Editing a minibinder against a PhnB protein

The target is a PhnB protein from Bacteroidota, possibly a single domain of it: METVTPTFAPQLYIPNGVKDVDFYVNGLGAVELRRFSNDDGTIHVSELSIHGAVFHLHEETRNPASFSPLRHQGSTVTIGLFVDNVDACMARAVAAGAKITSPVQDYDYGYRQGDVTDPFGHIWMFESRI

The starting binder has 73 residues: GLTEEQTEELGEKLKEIIEEDPDVEYIVVVVFLFKNSKGEYYYTVVIIVYIEDKETGKLEAKVIIIKFPAKLQ

Co-folded model of the target and the binder:
């Protein structure tokens, strides 16, 4: 018997013409599970996993809601990654091309957190419980 | 790992950073071995310099990235 337990995987929009997922592999430790490419070799959609947490990269379409943050100068979403070592994860992401948007700090609500913006404008927060 | 020459170059860069800015709070230095989509390996040294803005009390981050070729067997 085949059943589906509800889960979710964010779909992150990226610009047209992208040919690799190197930032996610090098910067976030993702593994690319599947890729569907356009005829010219650019990515139509990529399926990635960070330690079993699945997300997708999808090129922009004509749908007004499918634009990447780069076209809108920002994002309404911050994607949280709970990690063992926030400083190391920040350094790794930056080394692969992310920009720091909030330096690593300890916060009084009991978390160590730092934010980066990835090369396509998506915001990632690395966090750990203090 | 980095060659002796590459390590020396990194050391000179770190010395410059510390000497240029007395407001540095701390520095994070990490070396990563990355692979591009063509299968080529390279070292990426990231230096994150955290500087306190004395007027606001806020931390700012300055990032310096140095890439070295990697000749893996």
């Amino acid at each position: 018997m085949e059943t589906v337990t509800p889960t979710f995987a964010p779909q992150l929009y990226i610009p047209n013409g992208v040919k690799d997922v190197d930032f996610y592999v090098n910067g976030l430790g993702a593994v690319e599970l599947r890729r569907f490419s356009n005829d010219d070799g650019t990515i139509h959609v990529s399926e990635l996993s960070i330690h079993g947490a699945v997300f997708h990269l999808h090129e922009e379409t004509r749908n007004p809601a499918s634009f990447s943050p780069l076209r809108h100068q920002g994002s309404t979403v911050t994607i949280g990654l709970f990690v063992d070592n926030v400083d190391a994860c920040m350094a790794r992401a930056v080394a692969a091309g992310a920009k720091i948007t909030s330096p690593v700090q300890d916060y009084d609500y009991g978390y160590r957190q730092g934010d980066v913006t990835d090369p396509f404008g998506h915001i990632w927060m690395f966090e750990s419980r203090i | 790992g980095l060659t002796e020459e590459q390590t020396e170059e990194l050391g000179e860069k770190l010395k410059e950073i510390i000497e240029e800015d007395p407001d540095v709070e701390y520095i994070v230095v990490v070396v990563f071995l990355f692979k591009n989509s063509k299968g080529e390996y390279y070292y990426t040294v990231v230096i994150i310099v955290y500087i306190e803005d004395k007027e606001t009390g806020k931390l700012e981050a300055k990032v310096i990235i140095i890439k070295f070729p990697a000749k893996l067997q």

The site centers on the target's helical residues D87, A88, M90, A91, R92 and V94 to A96, flanked by D20, D22 and N26 and by I100, P103 to Q105 and R112. The binder faces it with three strands and a loop. All structures and effects on binding here are computed rather than measured. Each mutant is compared with the baseline, the best design so far.

The first mutant is S37D+I65L. Binder loop residue S37 touches target D20 and makes a backbone hydrogen bond to D22, while I65, on strand 3, grazes target V94 and A95. Predicted affinity is about level. Neither new residue holds a steady contact, so the old ones seem dispensable here. The baseline stays.

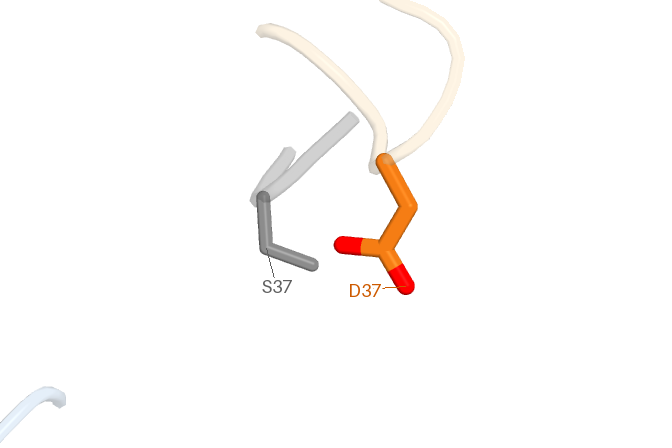
S37D, with the old binder laid onto the new pose and no target residue near enough to draw; close-ups show old side chains gray, new ones orange and target residues blue. These views use one predicted model apiece and draw its polar contacts as dashes; the text follows the consensus of the predictions, so the two can differ.

In T44A+I64T, strand 2's T44 rests against target A95, and strand 3's I64 has no lasting contact. Once these edits are introduced, the modelled interaction strengthens. A44 only brushes A95, T64 stays clear, and binder I65 settles against A95. A smaller residue may let the sheet sit closer, though neither edit is tested alone. Both are kept.

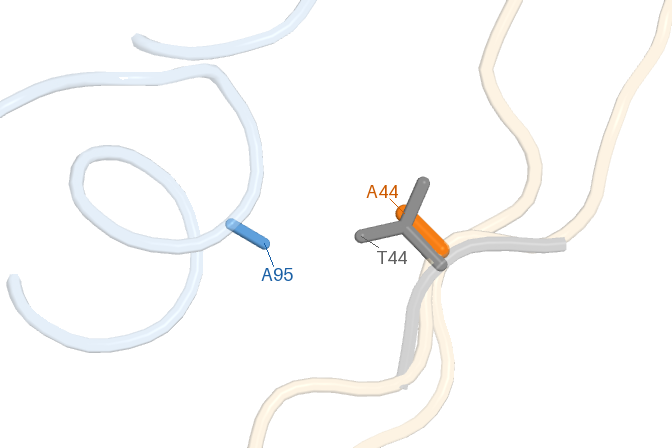
T44A beside target A95.

F32M+Y42S replaces a strand 1 ring lying across target A91, R92 and A95, and a tyrosine grazing target N26. The predicted verdict is impairment. M32 misses A95, S42 makes no steady contact, and binder F34 loses target N26, R92 and A96, despite new contacts elsewhere. A flexible methionine may support its neighbor less well than a flat ring does.

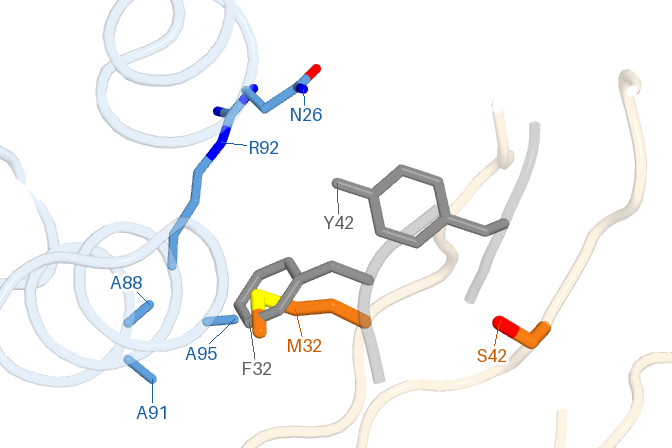
F32M+Y42S with target N26, A91, R92 and A95.

Next is F34V+I48Q+L59M+I65F. F34, on strand 1, covers target N26, R92, A95 and A96; I48, on strand 2, meets A91, V94 and I100; L59 touches P103, and I65 touches A95. Following these edits, the binder is expected to bind far more weakly. No reliable pose emerges. Shrinking F34 or placing a polar amide in a hydrophobic patch could each be responsible.

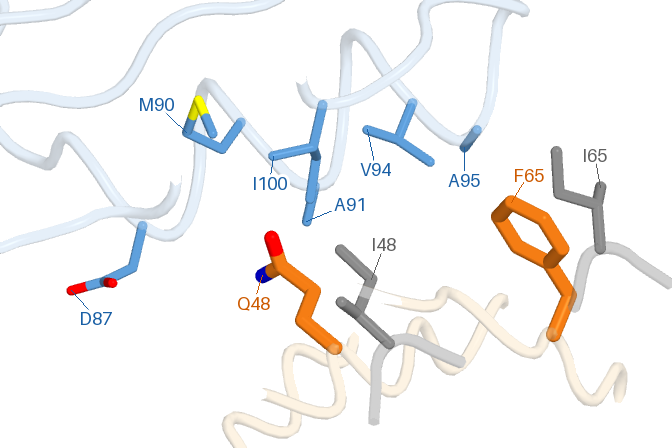
I48Q and I65F among target residues including A91, V94, A95 and I100.

V30L+F34D alters strand 1, where V30 skims target A91 and F34 spans N26, R92, A95 and A96. This variant shows a loss of predicted affinity. L30 reaches target A88 and A91, but D34 holds nothing, even with R92 available as a potential charge partner. The backbone hydrogen bonds from binder K35 to target N26 and from S37 to D22 vanish, perhaps because the ring held this edge in place.

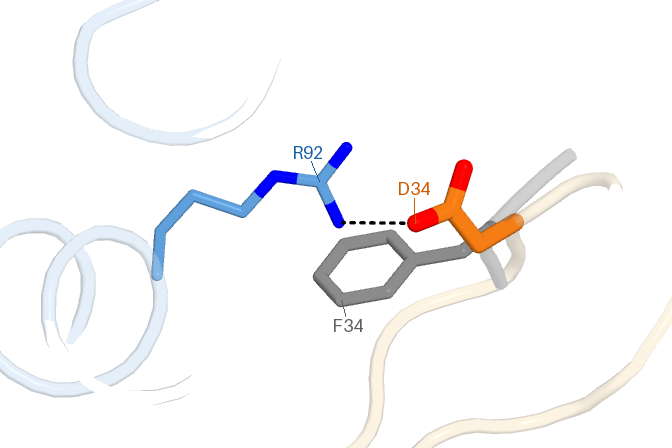
F34D and target R92, with the old binder laid onto the new pose.

S37V changes the loop serine whose backbone bonds to target D22. With it, the computed interaction weakens. V37 touches target D20 instead, while binder F32 loses A95 and V46 loses V94. Since S37D+I65L also broke the bond without evident cost, the cause may be a poor fit of branched, nonpolar valine in this loop.

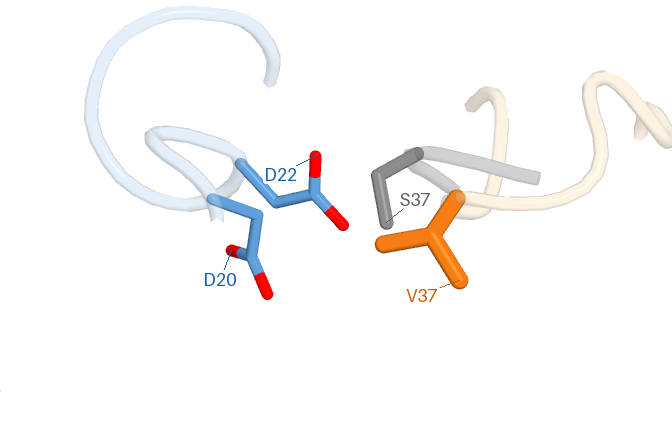
S37V with target D20 and D22.

Y26R replaces a strand 1 tyrosine that just reaches target D87. The predicted verdict is essentially no change. R26 hydrogen bonds to the backbone of target V104 but lies near target R112, so repulsion between like charges may cancel the benefit. The edit is not kept.

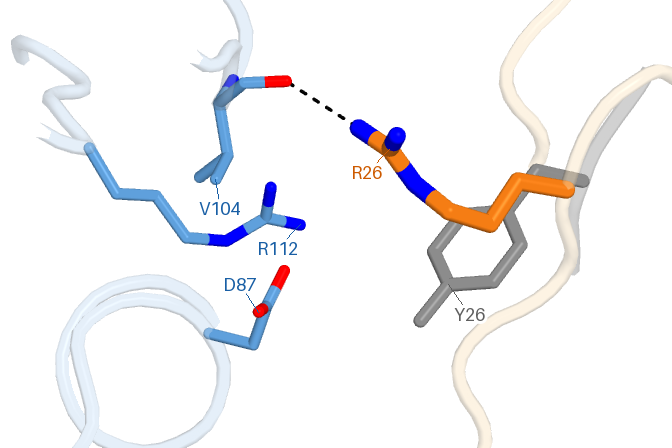
Y26R with target D87, V104 and R112.

V46Y concerns a strand 2 valine nestled against target A91, V94 and A95. Following this edit, the binder is predicted to bind far more weakly. Its placement becomes uncertain. The target's alanines bring the helix close to the sheet, probably leaving too little room for a ring.

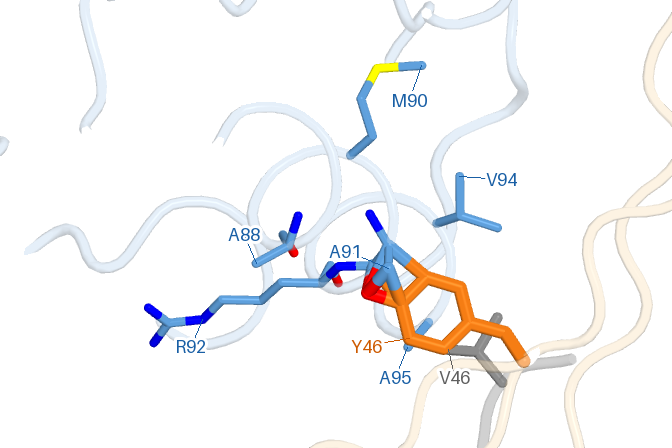
V46Y amid target residues including A91, V94 and A95.

E52R reverses the charge of a strand 2 residue with no steady target contact. The variant gains predicted affinity. R52 lightly touches target Q105, and binder L59 now leans on Q105 too. That L59 contact also appeared in unimproved mutants, so the contacts explain little. E52R joins the baseline.

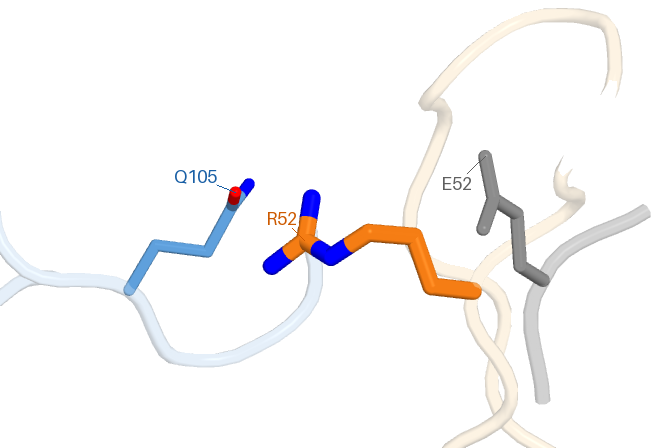
E52R beside target Q105.

V46I adds one carbon to the valine facing target A91, V94 and A95. Once it is introduced, the modelled interaction weakens. I46 keeps A91 and A95 but loses V94, and binder F32 and I65 both lose A95. Even this little extra bulk seems to prop the sheet away from the helix.

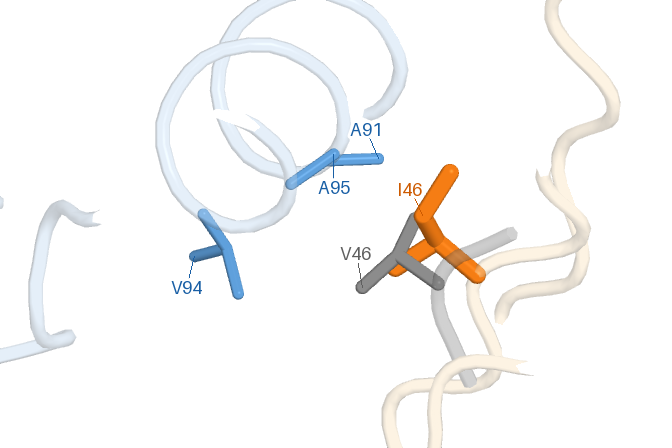
V46I with target A91, V94 and A95.

F34L+I48W changes the ring over target N26, R92, A95 and A96, and the isoleucine against A91, V94 and I100. The predicted verdict is severe impairment. The complex has no dependable arrangement. Leucine may cover too little, tryptophan may crowd its patch, or both.

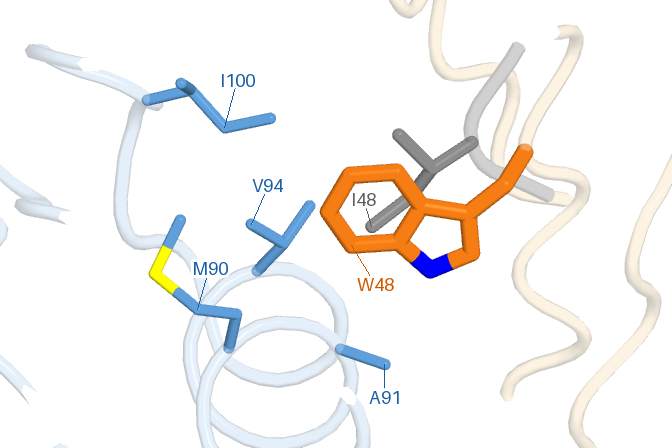
I48W with target M90, A91, V94 and I100.

In Y26R+N36D+V46A+I65V, binder Y26 grazes target D87, V104 and R112, and N36 grazes D22. V46 meets A91, V94 and A95, and I65 meets V94 and A95. Following these edits, the binder is expected to bind far more strongly. R26 again bonds to V104's backbone near R112, and D36 still grazes D22. A46 retains A91 and A95, and V65 retains A95. Y26R alone was neutral earlier, so a closer fit from the smaller side chains is plausible but unproven. All four edits are carried forward.

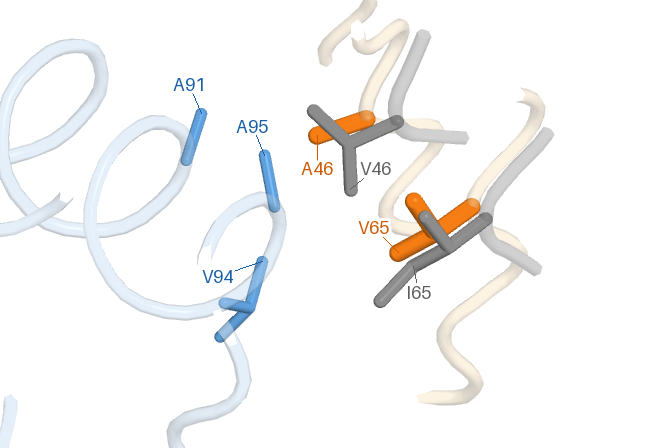
V46A and I65V with target A91, V94 and A95.

R26F+D36N+A46F+I48V changes the arginine bonded to target V104, the aspartate near D22, the alanine against A91 and A95, and the isoleucine against M90, A91, V94 and I100. The variant suffers a large loss of predicted affinity. The binder docks differently: F26 and N36 lack steady contacts, F46 lies on target A91, R92 and A95, and V48 moves to D87 and A88. Bulk at position 46 is again a suspect, though not isolated.

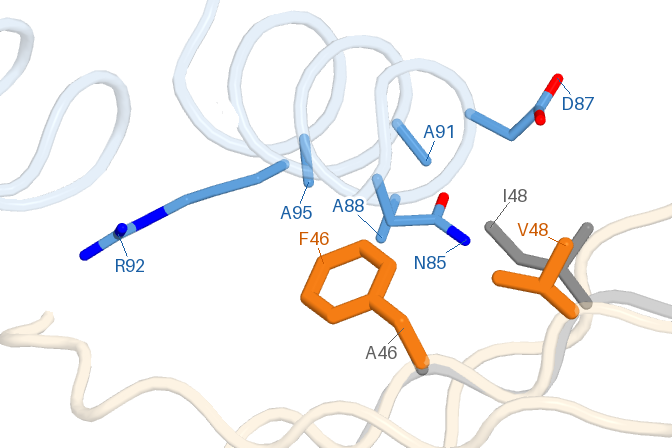
I48V and A46F with target residues including D87, A88, A91 and A95, the old binder laid onto the new pose.

F34L alone replaces the ring spanning target N26, R92, A95 and A96. With this edit, the computed interaction weakens sharply. L34 keeps only N26 and A95, binder S37 loses its bond to target D22, and A46 loses A95. Hydrophobicity is apparently not enough without the ring's breadth.

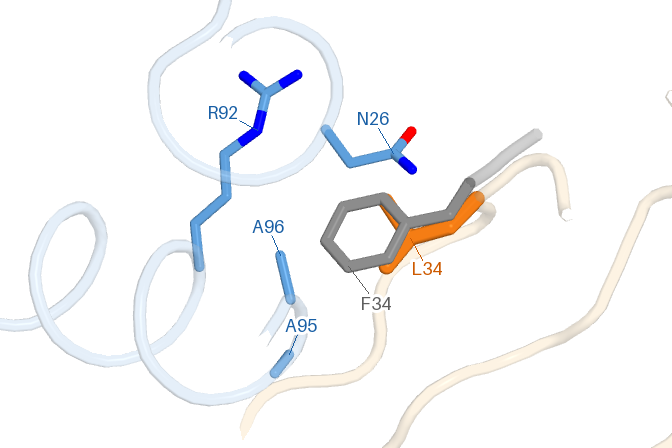
F34L with target N26, R92, A95 and A96.

V30A trims a strand 1 valine resting on target A91. The predicted verdict is improvement. A30 only skims A91, and no new contact explains the gain, although less bulk may again ease the fit against the helix. V30A enters the baseline.

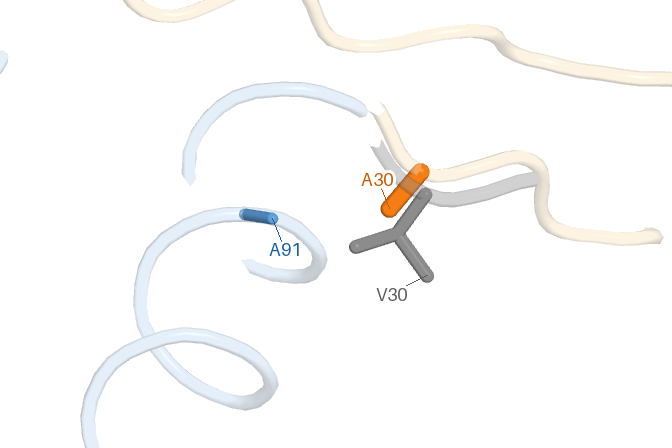
V30A beside target A91.

F34A cuts the side chain covering target N26, R92, A95 and A96 down to a methyl group. Following this edit, the binder is predicted to bind far more weakly. A34 touches only N26, and binder S37 again loses its bond to target D22. Trimming here seems to remove useful surface rather than an obstruction.

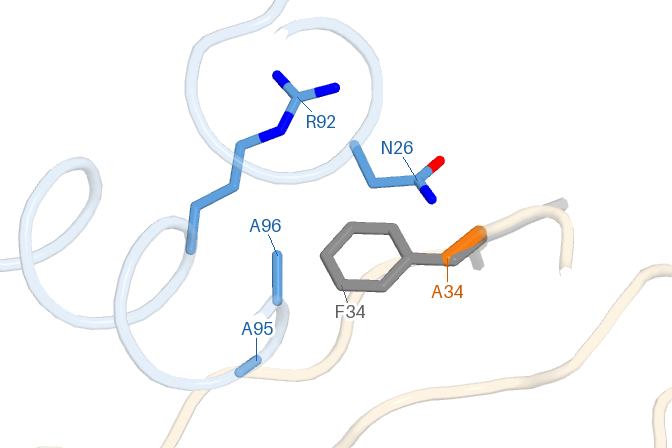
F34A with target N26, R92, A95 and A96.

The best design carries Y26R+V30A+N36D+T44A+V46A+E52R+I64T+I65V. It has a confidently modelled interface and is predicted to bind far better than the start. Its sequence is: GLTEEQTEELGEKLKEIIEEDPDVERIVVAVFLFKDSKGEYYYAVAIIVYIRDKETGKLEAKVTVIKFPAKLQ

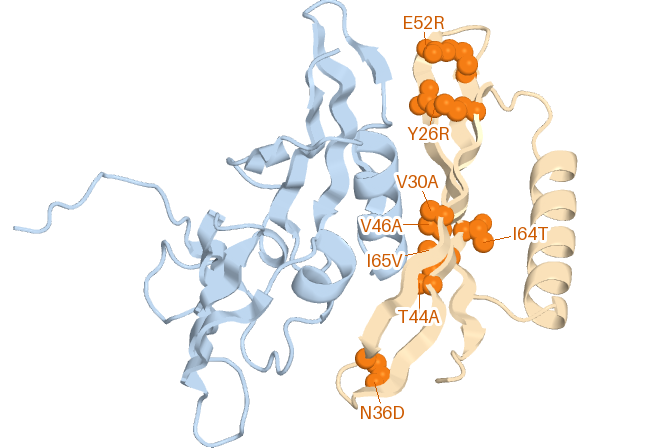
The final complex, with the target pale blue, the binder pale orange and side chains that differ from the start as orange spheres.

The predictions favor a binder that lays small side chains against the target's A91 and A95 and surrounds them with larger hydrophobic ones. Alanine suits binder position 30, and the best design also has alanine at 44 and 46 and valine at 65, each introduced alongside other edits. F34 has the clearest support, covering target N26, R92, A95 and A96, with F32 beside it. Binder I48, A61 and V63 cover target I100, while Y50 and L59 meet P103, although none of these is tested alone. At the edges, the predictions favor arginine at 52 and accommodate hydrogen bonds from binder R26, K35 and S37 to target V104, N26 and D22, respectively. They disfavor anything larger than valine at 46, valine at 37, and every replacement tried for F34.